# Side-chain requirements of a nanobody against a CENP-V/GFA domain

## The sequences and the site

The target is a CENP-V/GFA domain-containing protein from Dothideales, possibly a single domain of it: MAKGSCLCGDVKFEYQGEPAAKAACHCLPCRKTSGTTNSYNLMIPTDKYKILSGSLRTFTRKGDSGKDVTYNYCQNCPTVLFVQVEAMPGINIVKMGTLDDEDAYEGLGKPGMEIYTKNRPSWCDPIPGAKQKESS

The starting binder is a nanobody (VHH): QVQLQESGGGLVQPGGSLRLSCAASGTDDVIDFMGWYRQAPGKERELVASISSGGTTYYAESVEGRFTISRDNVKNTLYLQMNSLKPEDTAMYYCRDFIDFSWGQGTQVTVSS

Residues are numbered sequentially along each chain, not by an antibody scheme. All structures here are predictions, and every binding outcome is computed from their interfaces rather than measured.

The site spans strands, loops and a helical segment of the target. In the starting model, the binder's CDR1 lies against target Ala20, Ala21, Ile91 and Lys131, while CDR2 meets Glu18, Pro45, Asp47 and Lys48. CDR3 reaches target Ala87, Met88, Ile91, Met113 and Lys133, and the binder's framework residues Tyr37 and Trp103 rest on target Pro89. Each trial modifies the best design so far and is compared with it.

## The CDR contacts across the site

Trial 1 makes the change Ile99Arg in CDR3, and predicted binding is greatly reduced. The isoleucine lies against target Met113 and Lys133, whereas the arginine variant cannot be placed reliably. A positive charge plausibly suits neither the nonpolar methionine nor the like-charged lysine.

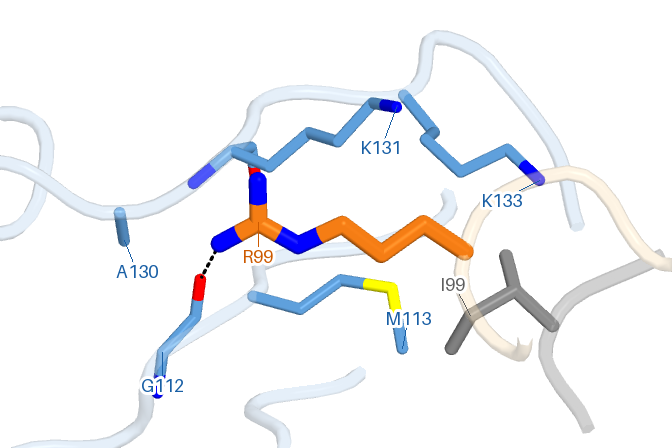
Ile99Arg, with the old side chain in gray, the new one in orange and target residues, including Met113 and Lys133, in blue. In every panel, a dashed line is a polar contact in that particular model; the text follows the consensus of the predictions, so the two can differ.

With Tyr58Gln in CDR2, trial 2 underperforms the starting design in silico. Tyr58 rests against target Pro45, Asp47 and Lys48 and forms a hydrogen bond with Asp47; with glutamine, the binder's position becomes uncertain. Glutamine can also form hydrogen bonds, which suggests that polarity alone does not replace the shape and reach of the phenol ring.

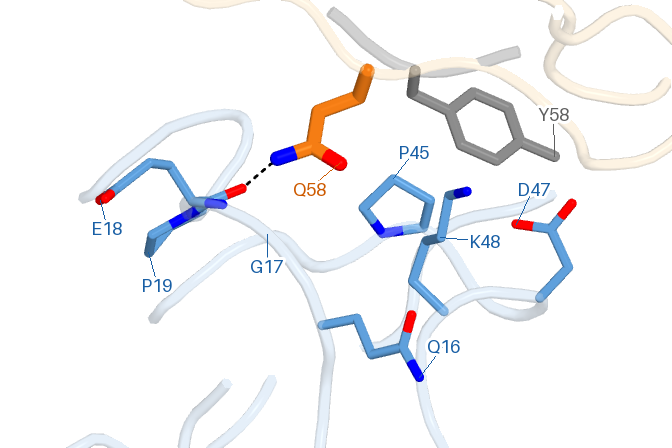
Tyr58Gln beside target Glu18, Pro45, Asp47 and Lys48.

Trial 3 combines Asp32Gly and Phe33Leu in CDR1 with Tyr58Met, and underperforms by a wide margin in silico. Beforehand, Asp32 only grazes target Ala21 and Lys131, while Phe33 covers Ala20, Ala21 and Ile91. No dependable complex emerges afterwards. Losing two aromatic rings and loosening the loop with glycine could each contribute, but their effects cannot be separated.

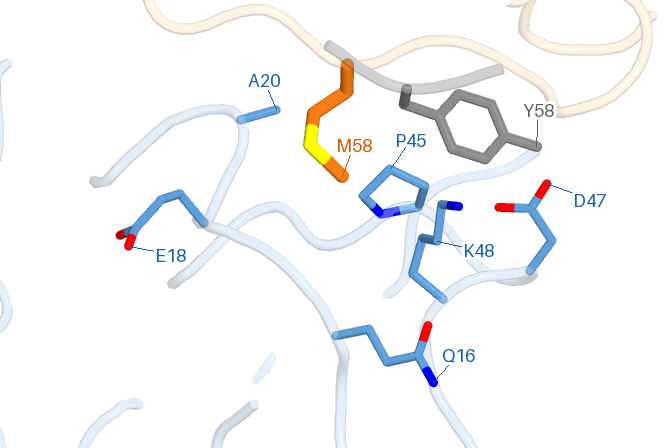
Tyr58Met with target Ala20, Pro45, Asp47 and Lys48.

Trial 4 pairs Ser52Asn in CDR2 with Phe98Leu in CDR3, and predicted binding improves. Position 52 stays in marginal contact with target Ala20. Position 98 gives up its contact with target Ile91 for a light touch on Met88, and binder Thr56 loses its hydrogen bond to target Glu18. These contacts do not explain the gain, and neither change can be credited alone. Both are carried forward.

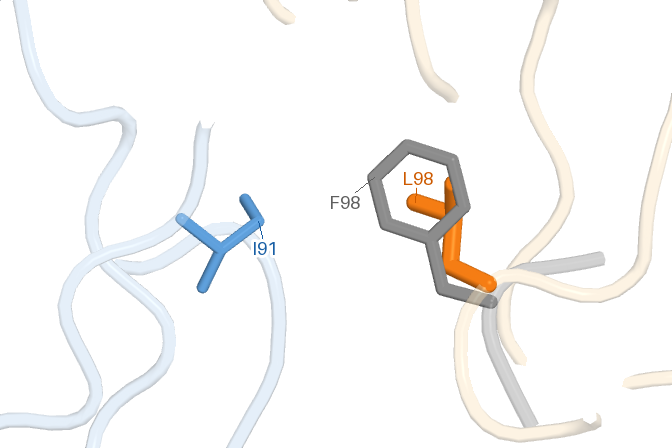
Phe98Leu next to target Ile91.

In trial 5, Tyr58Met comes with Phe101Leu in CDR3, and predicted binding is sharply reduced. In the best design so far, Phe101 leans on target Ala87 and Ser136, and Tyr58 keeps its contacts around Asp47. The variant, which trades both rings for aliphatic side chains, has no reliable placement, and either change might be responsible.

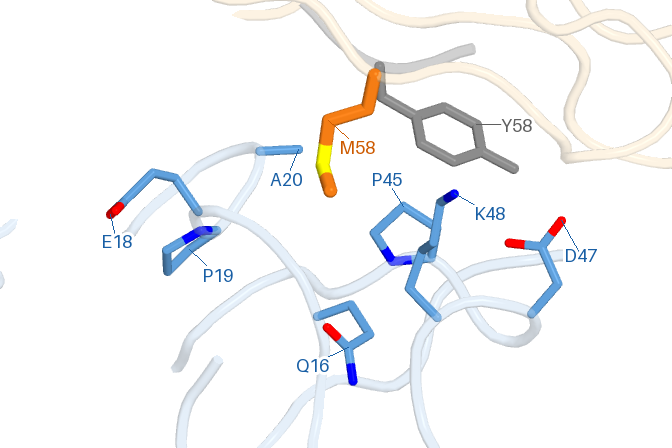
Tyr58Met among target Glu18, Pro19, Pro45, Asp47 and Lys48.

## CDR2 and the surface around Ala20 and Pro45

Trial 6 introduces Asn52Arg and strongly underperforms in silico. Asn52 sits just within reach of target Ala20, but with arginine the model settles on no clear arrangement. A long, charged side chain may be hard to accommodate against this strand, so even a position with little contact can restrict what fits.

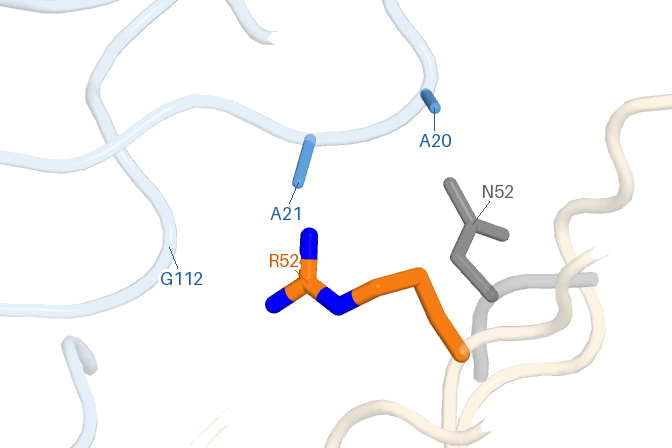
Asn52Arg near target Ala20, Ala21 and Gly112.

Trial 7 makes Tyr58Met alone, and predicted binding is greatly reduced. The tyrosine's contacts with target Pro45, Asp47 and Lys48 give way to an unresolved complex. Methionine is hydrophobic, but offers neither a flat ring for the proline nor a hydroxyl for the aspartate. This change is enough to account for trial 5, leaving the effect of Phe101Leu unknown.

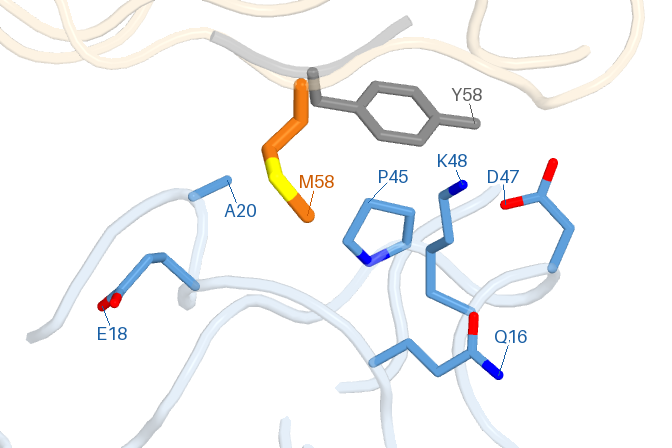
Tyr58Met facing target Pro45, Asp47 and Lys48.

Phe33Tyr and Tyr58Leu together make up trial 8, which underperforms heavily in silico. Phe33 previously lies on target Ala20 and Ala21, and Tyr58 on the patch around Pro45; the new contacts are too uncertain to read. The added hydroxyl at position 33 cannot be judged separately. Leucine, like glutamine and methionine, lacks the phenol ring, so the result is consistent with a preference for tyrosine at position 58.

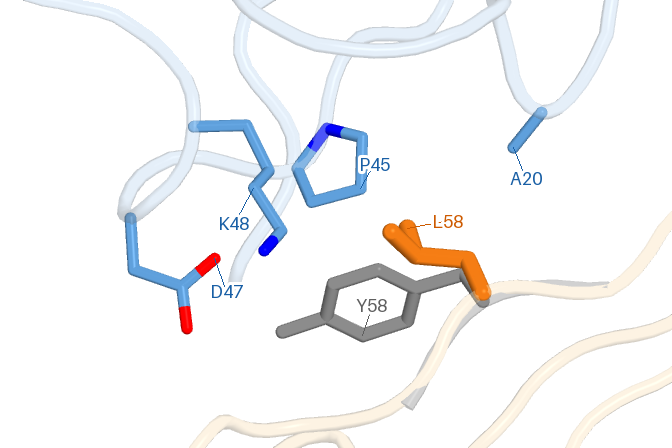
Tyr58Leu, with the variant laid onto the earlier design's pose, beside target Ala20, Pro45, Asp47 and Lys48.

## CDR3 and the surface around Met88 and Met113

Trial 9 makes Ile99Phe, which outperforms the best design so far in silico. Where isoleucine contacts only target Met113, phenylalanine reaches Ala21, Ala23, Met43, Met88 and Met113, and its backbone forms a hydrogen bond with Lys133. Elsewhere, binder Phe33 gains contact with target Met43, and binder Asn52 forms a hydrogen bond to the backbone of Ala20. The ring appears to fill a hydrophobic hollow, where small alanines leave room and flexible methionines can settle around it. The change is kept.

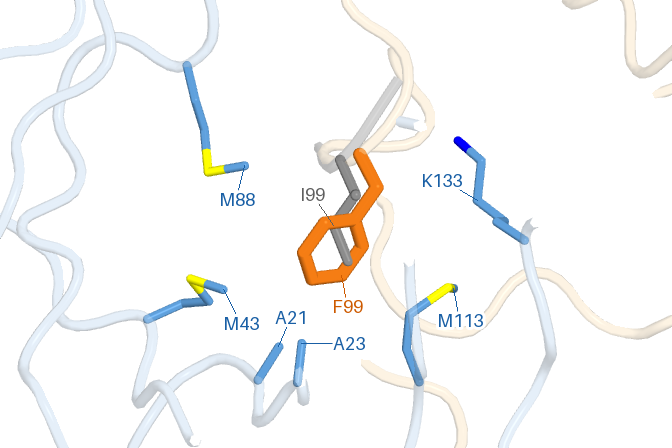
Ile99Phe among target Ala21, Ala23, Met43, Met88, Met113 and Lys133.

Phe99Val follows in trial 10, and predicted binding is greatly reduced. Of the phenylalanine's partners, valine retains only target Met113, and the contact between binder Phe33 and target Met43 also disappears. Hydrophobic character seems insufficient here when the side chain is too short to span the hollow.

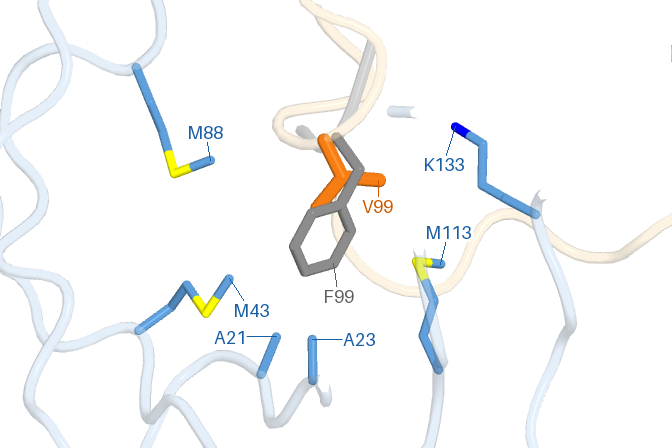
Phe99Val with target Ala21, Ala23, Met43, Met88, Met113 and Lys133.

In trial 11, Phe99Tyr leaves predicted binding essentially unchanged. Tyrosine keeps target Ala23, Met43, Met88 and Met113 but loses Ala21 and the backbone hydrogen bond to Lys133, while binder Asp32 gains contact with Met113. The aromatic ring probably supplies what matters, with no net benefit from the hydroxyl. Phe99 stays.

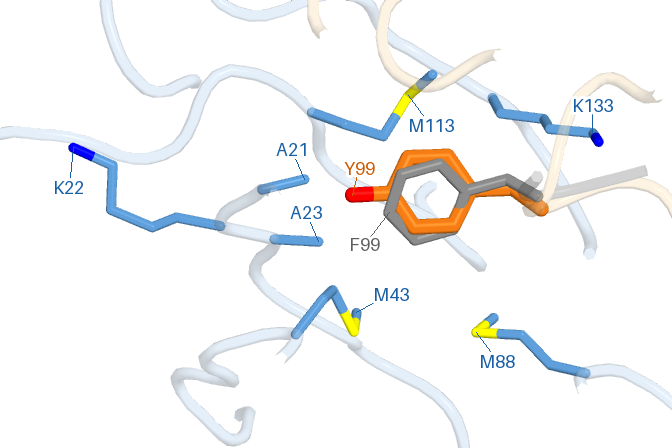
Phe99Tyr beside target Ala23, Met43, Met88 and Met113.

Trial 12, Phe101Lys, performs about level with the best design so far in silico. The phenylalanine lies against target Ala87, Met88 and Ser136, whereas lysine meets Ser65 instead. These loop residues apparently accept a flexible, charged side chain as readily as a ring. The change is not adopted from this trial.

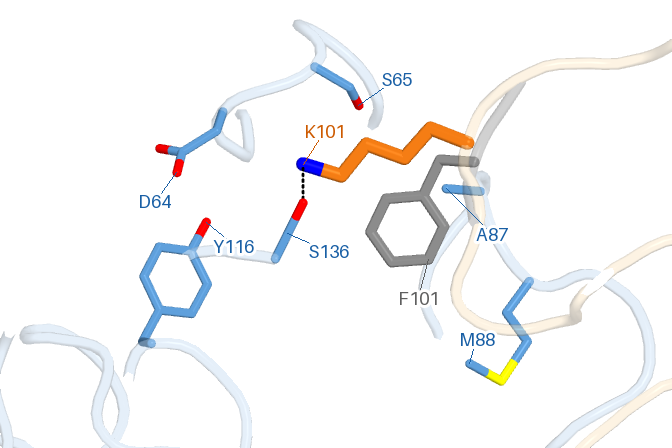
Phe101Lys near target Asp64, Ser65, Ala87, Met88 and Ser136.

## The rim of the interface

Trial 13 makes Asp32Glu in CDR1, and predicted binding is improved. Aspartate only brushes target Ala21, Gly112, Met113 and Lys131, while glutamate sits against Gly112 and Met113. Because the charge is the same, the gain probably comes from the extra methylene group, which lets the side chain reach the surface. Glu32 is carried forward.

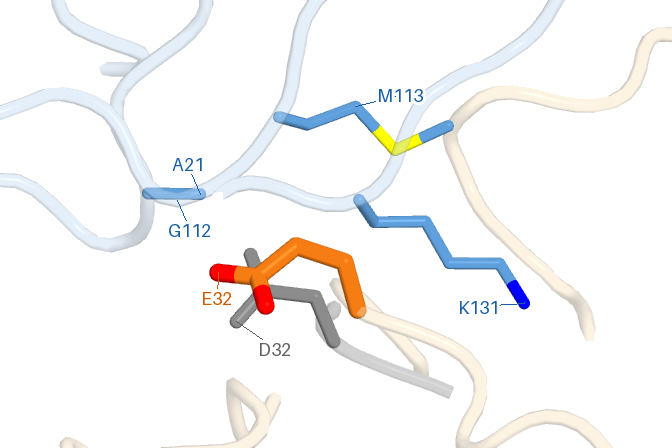
Asp32Glu with target Ala21, Gly112, Met113 and Lys131.

With Thr56Asp in CDR2, trial 14 underperforms in silico. Threonine lightly touches target Glu18, Pro19 and Ala20, but aspartate holds no consistent contact. Repulsion between the new carboxylate and Glu18 is a plausible cause, and Thr56 is retained.

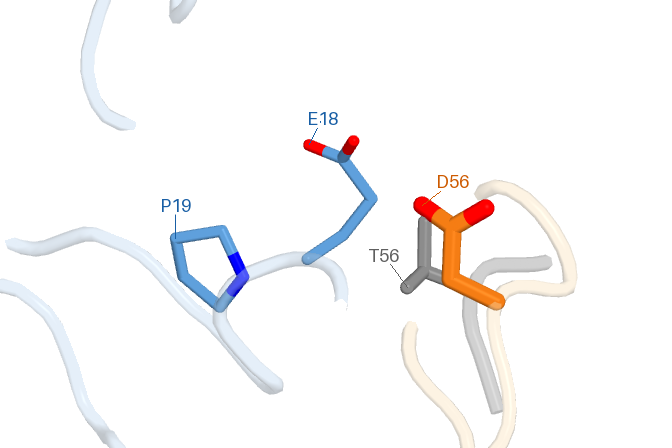
Thr56Asp near target Glu18 and Pro19.

Trial 15 places Ser53Tyr in the same loop, and predicted binding is about the same. Neither side chain engages the target consistently, so the added ring presumably has no surface to bury itself against. The serine remains.

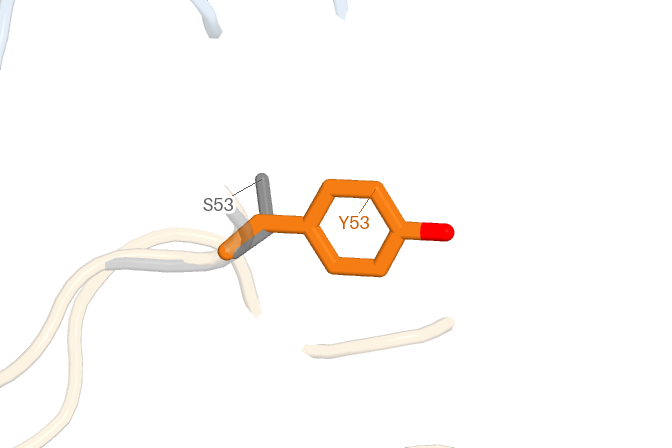
Ser53Tyr, with no target residue close enough to be drawn.

Asp29Glu in CDR1, the change in trial 16, also leaves predicted binding effectively unchanged. Neither acid makes a lasting contact with the target. The lengthening that helps at position 32 seems to bring no partner within reach here, and Asp29 is kept.

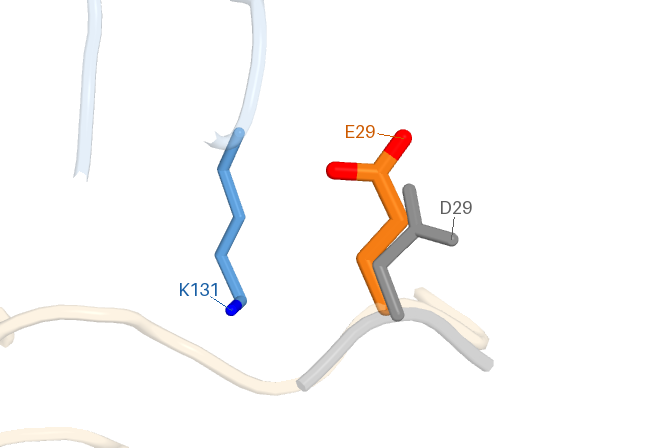
Asp29Glu with target Lys131.

Trial 17 combines Gly54Asp in CDR2 with Arg96Lys and Phe101Lys in CDR3, and outperforms the best design so far in silico. Position 54 has no regular target partner before or after. Lys96 only skims target Ala87, losing the arginine's hydrogen bond to that backbone, and Lys101 keeps Ser65 while giving up Ala87 and Ser136.

The new contacts appear elsewhere. Binder Glu32 now lies against target Lys131 and forms a salt bridge with it, and binder Asn52 exchanges its hydrogen bond to Ala20 for contact with Ala21. A small shift in how the binder sits may underlie the improvement. Phe101Lys was neutral alone on an earlier design, and no single change can be credited here. All three are kept.

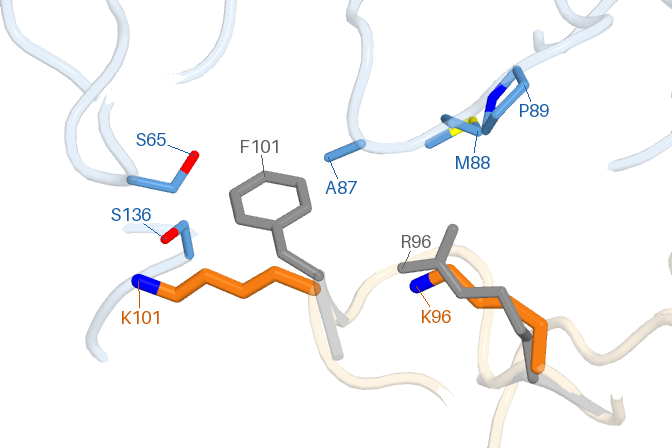
Phe101Lys and Arg96Lys with target Ser65, Ala87, Met88, Pro89 and Ser136.

## The interface as a whole

The design from trial 17 is the best overall and far outperforms the starting nanobody in silico. It carries Asp32Glu, Ser52Asn, Gly54Asp, Arg96Lys, Phe98Leu, Ile99Phe and Phe101Lys, and its interface is predicted with confidence.

Its sequence is: QVQLQESGGGLVQPGGSLRLSCAASGTDDVIEFMGWYRQAPGKERELVASINSDGTTYYAESVEGRFTISRDNVKNTLYLQMNSLKPEDTAMYYCKDLFDKSWGQGTQVTVSS

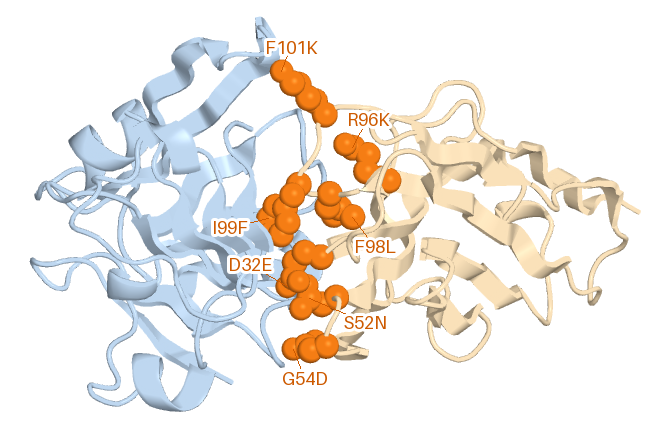
The whole final complex, with the target in pale blue, the binder in pale orange and side chains that differ from the start as orange spheres.

The predictions favor a binder with two aromatic anchors. One is tyrosine at position 58, lying against target Pro45, Asp47 and Lys48 with a hydrogen bond to Asp47. The other is phenylalanine, or about equally tyrosine, at position 99, in the hollow lined by target Ala23, Met43, Met88 and Met113. At position 32, glutamate is favored over aspartate, reaching target Gly112, Met113 and, in the final model, Lys131.

Around these, binder Phe33 covers target Ala20, Ala21 and Met43, and binder Leu98 meets Met88. The binder's Tyr37 and Trp103 rest on target Pro89, its Leu47 contacts Ile91, and its Asp100 forms a salt bridge with Lys133, although none of these supporting positions is tested alone. Position 101 accepts phenylalanine or lysine, and positions 29 and 53 tolerate the changes tried.

The predictions disfavor replacing Tyr58 with glutamine or methionine, a short or positively charged side chain at position 99, arginine at position 52, and aspartate at position 56, beside the target's Glu18.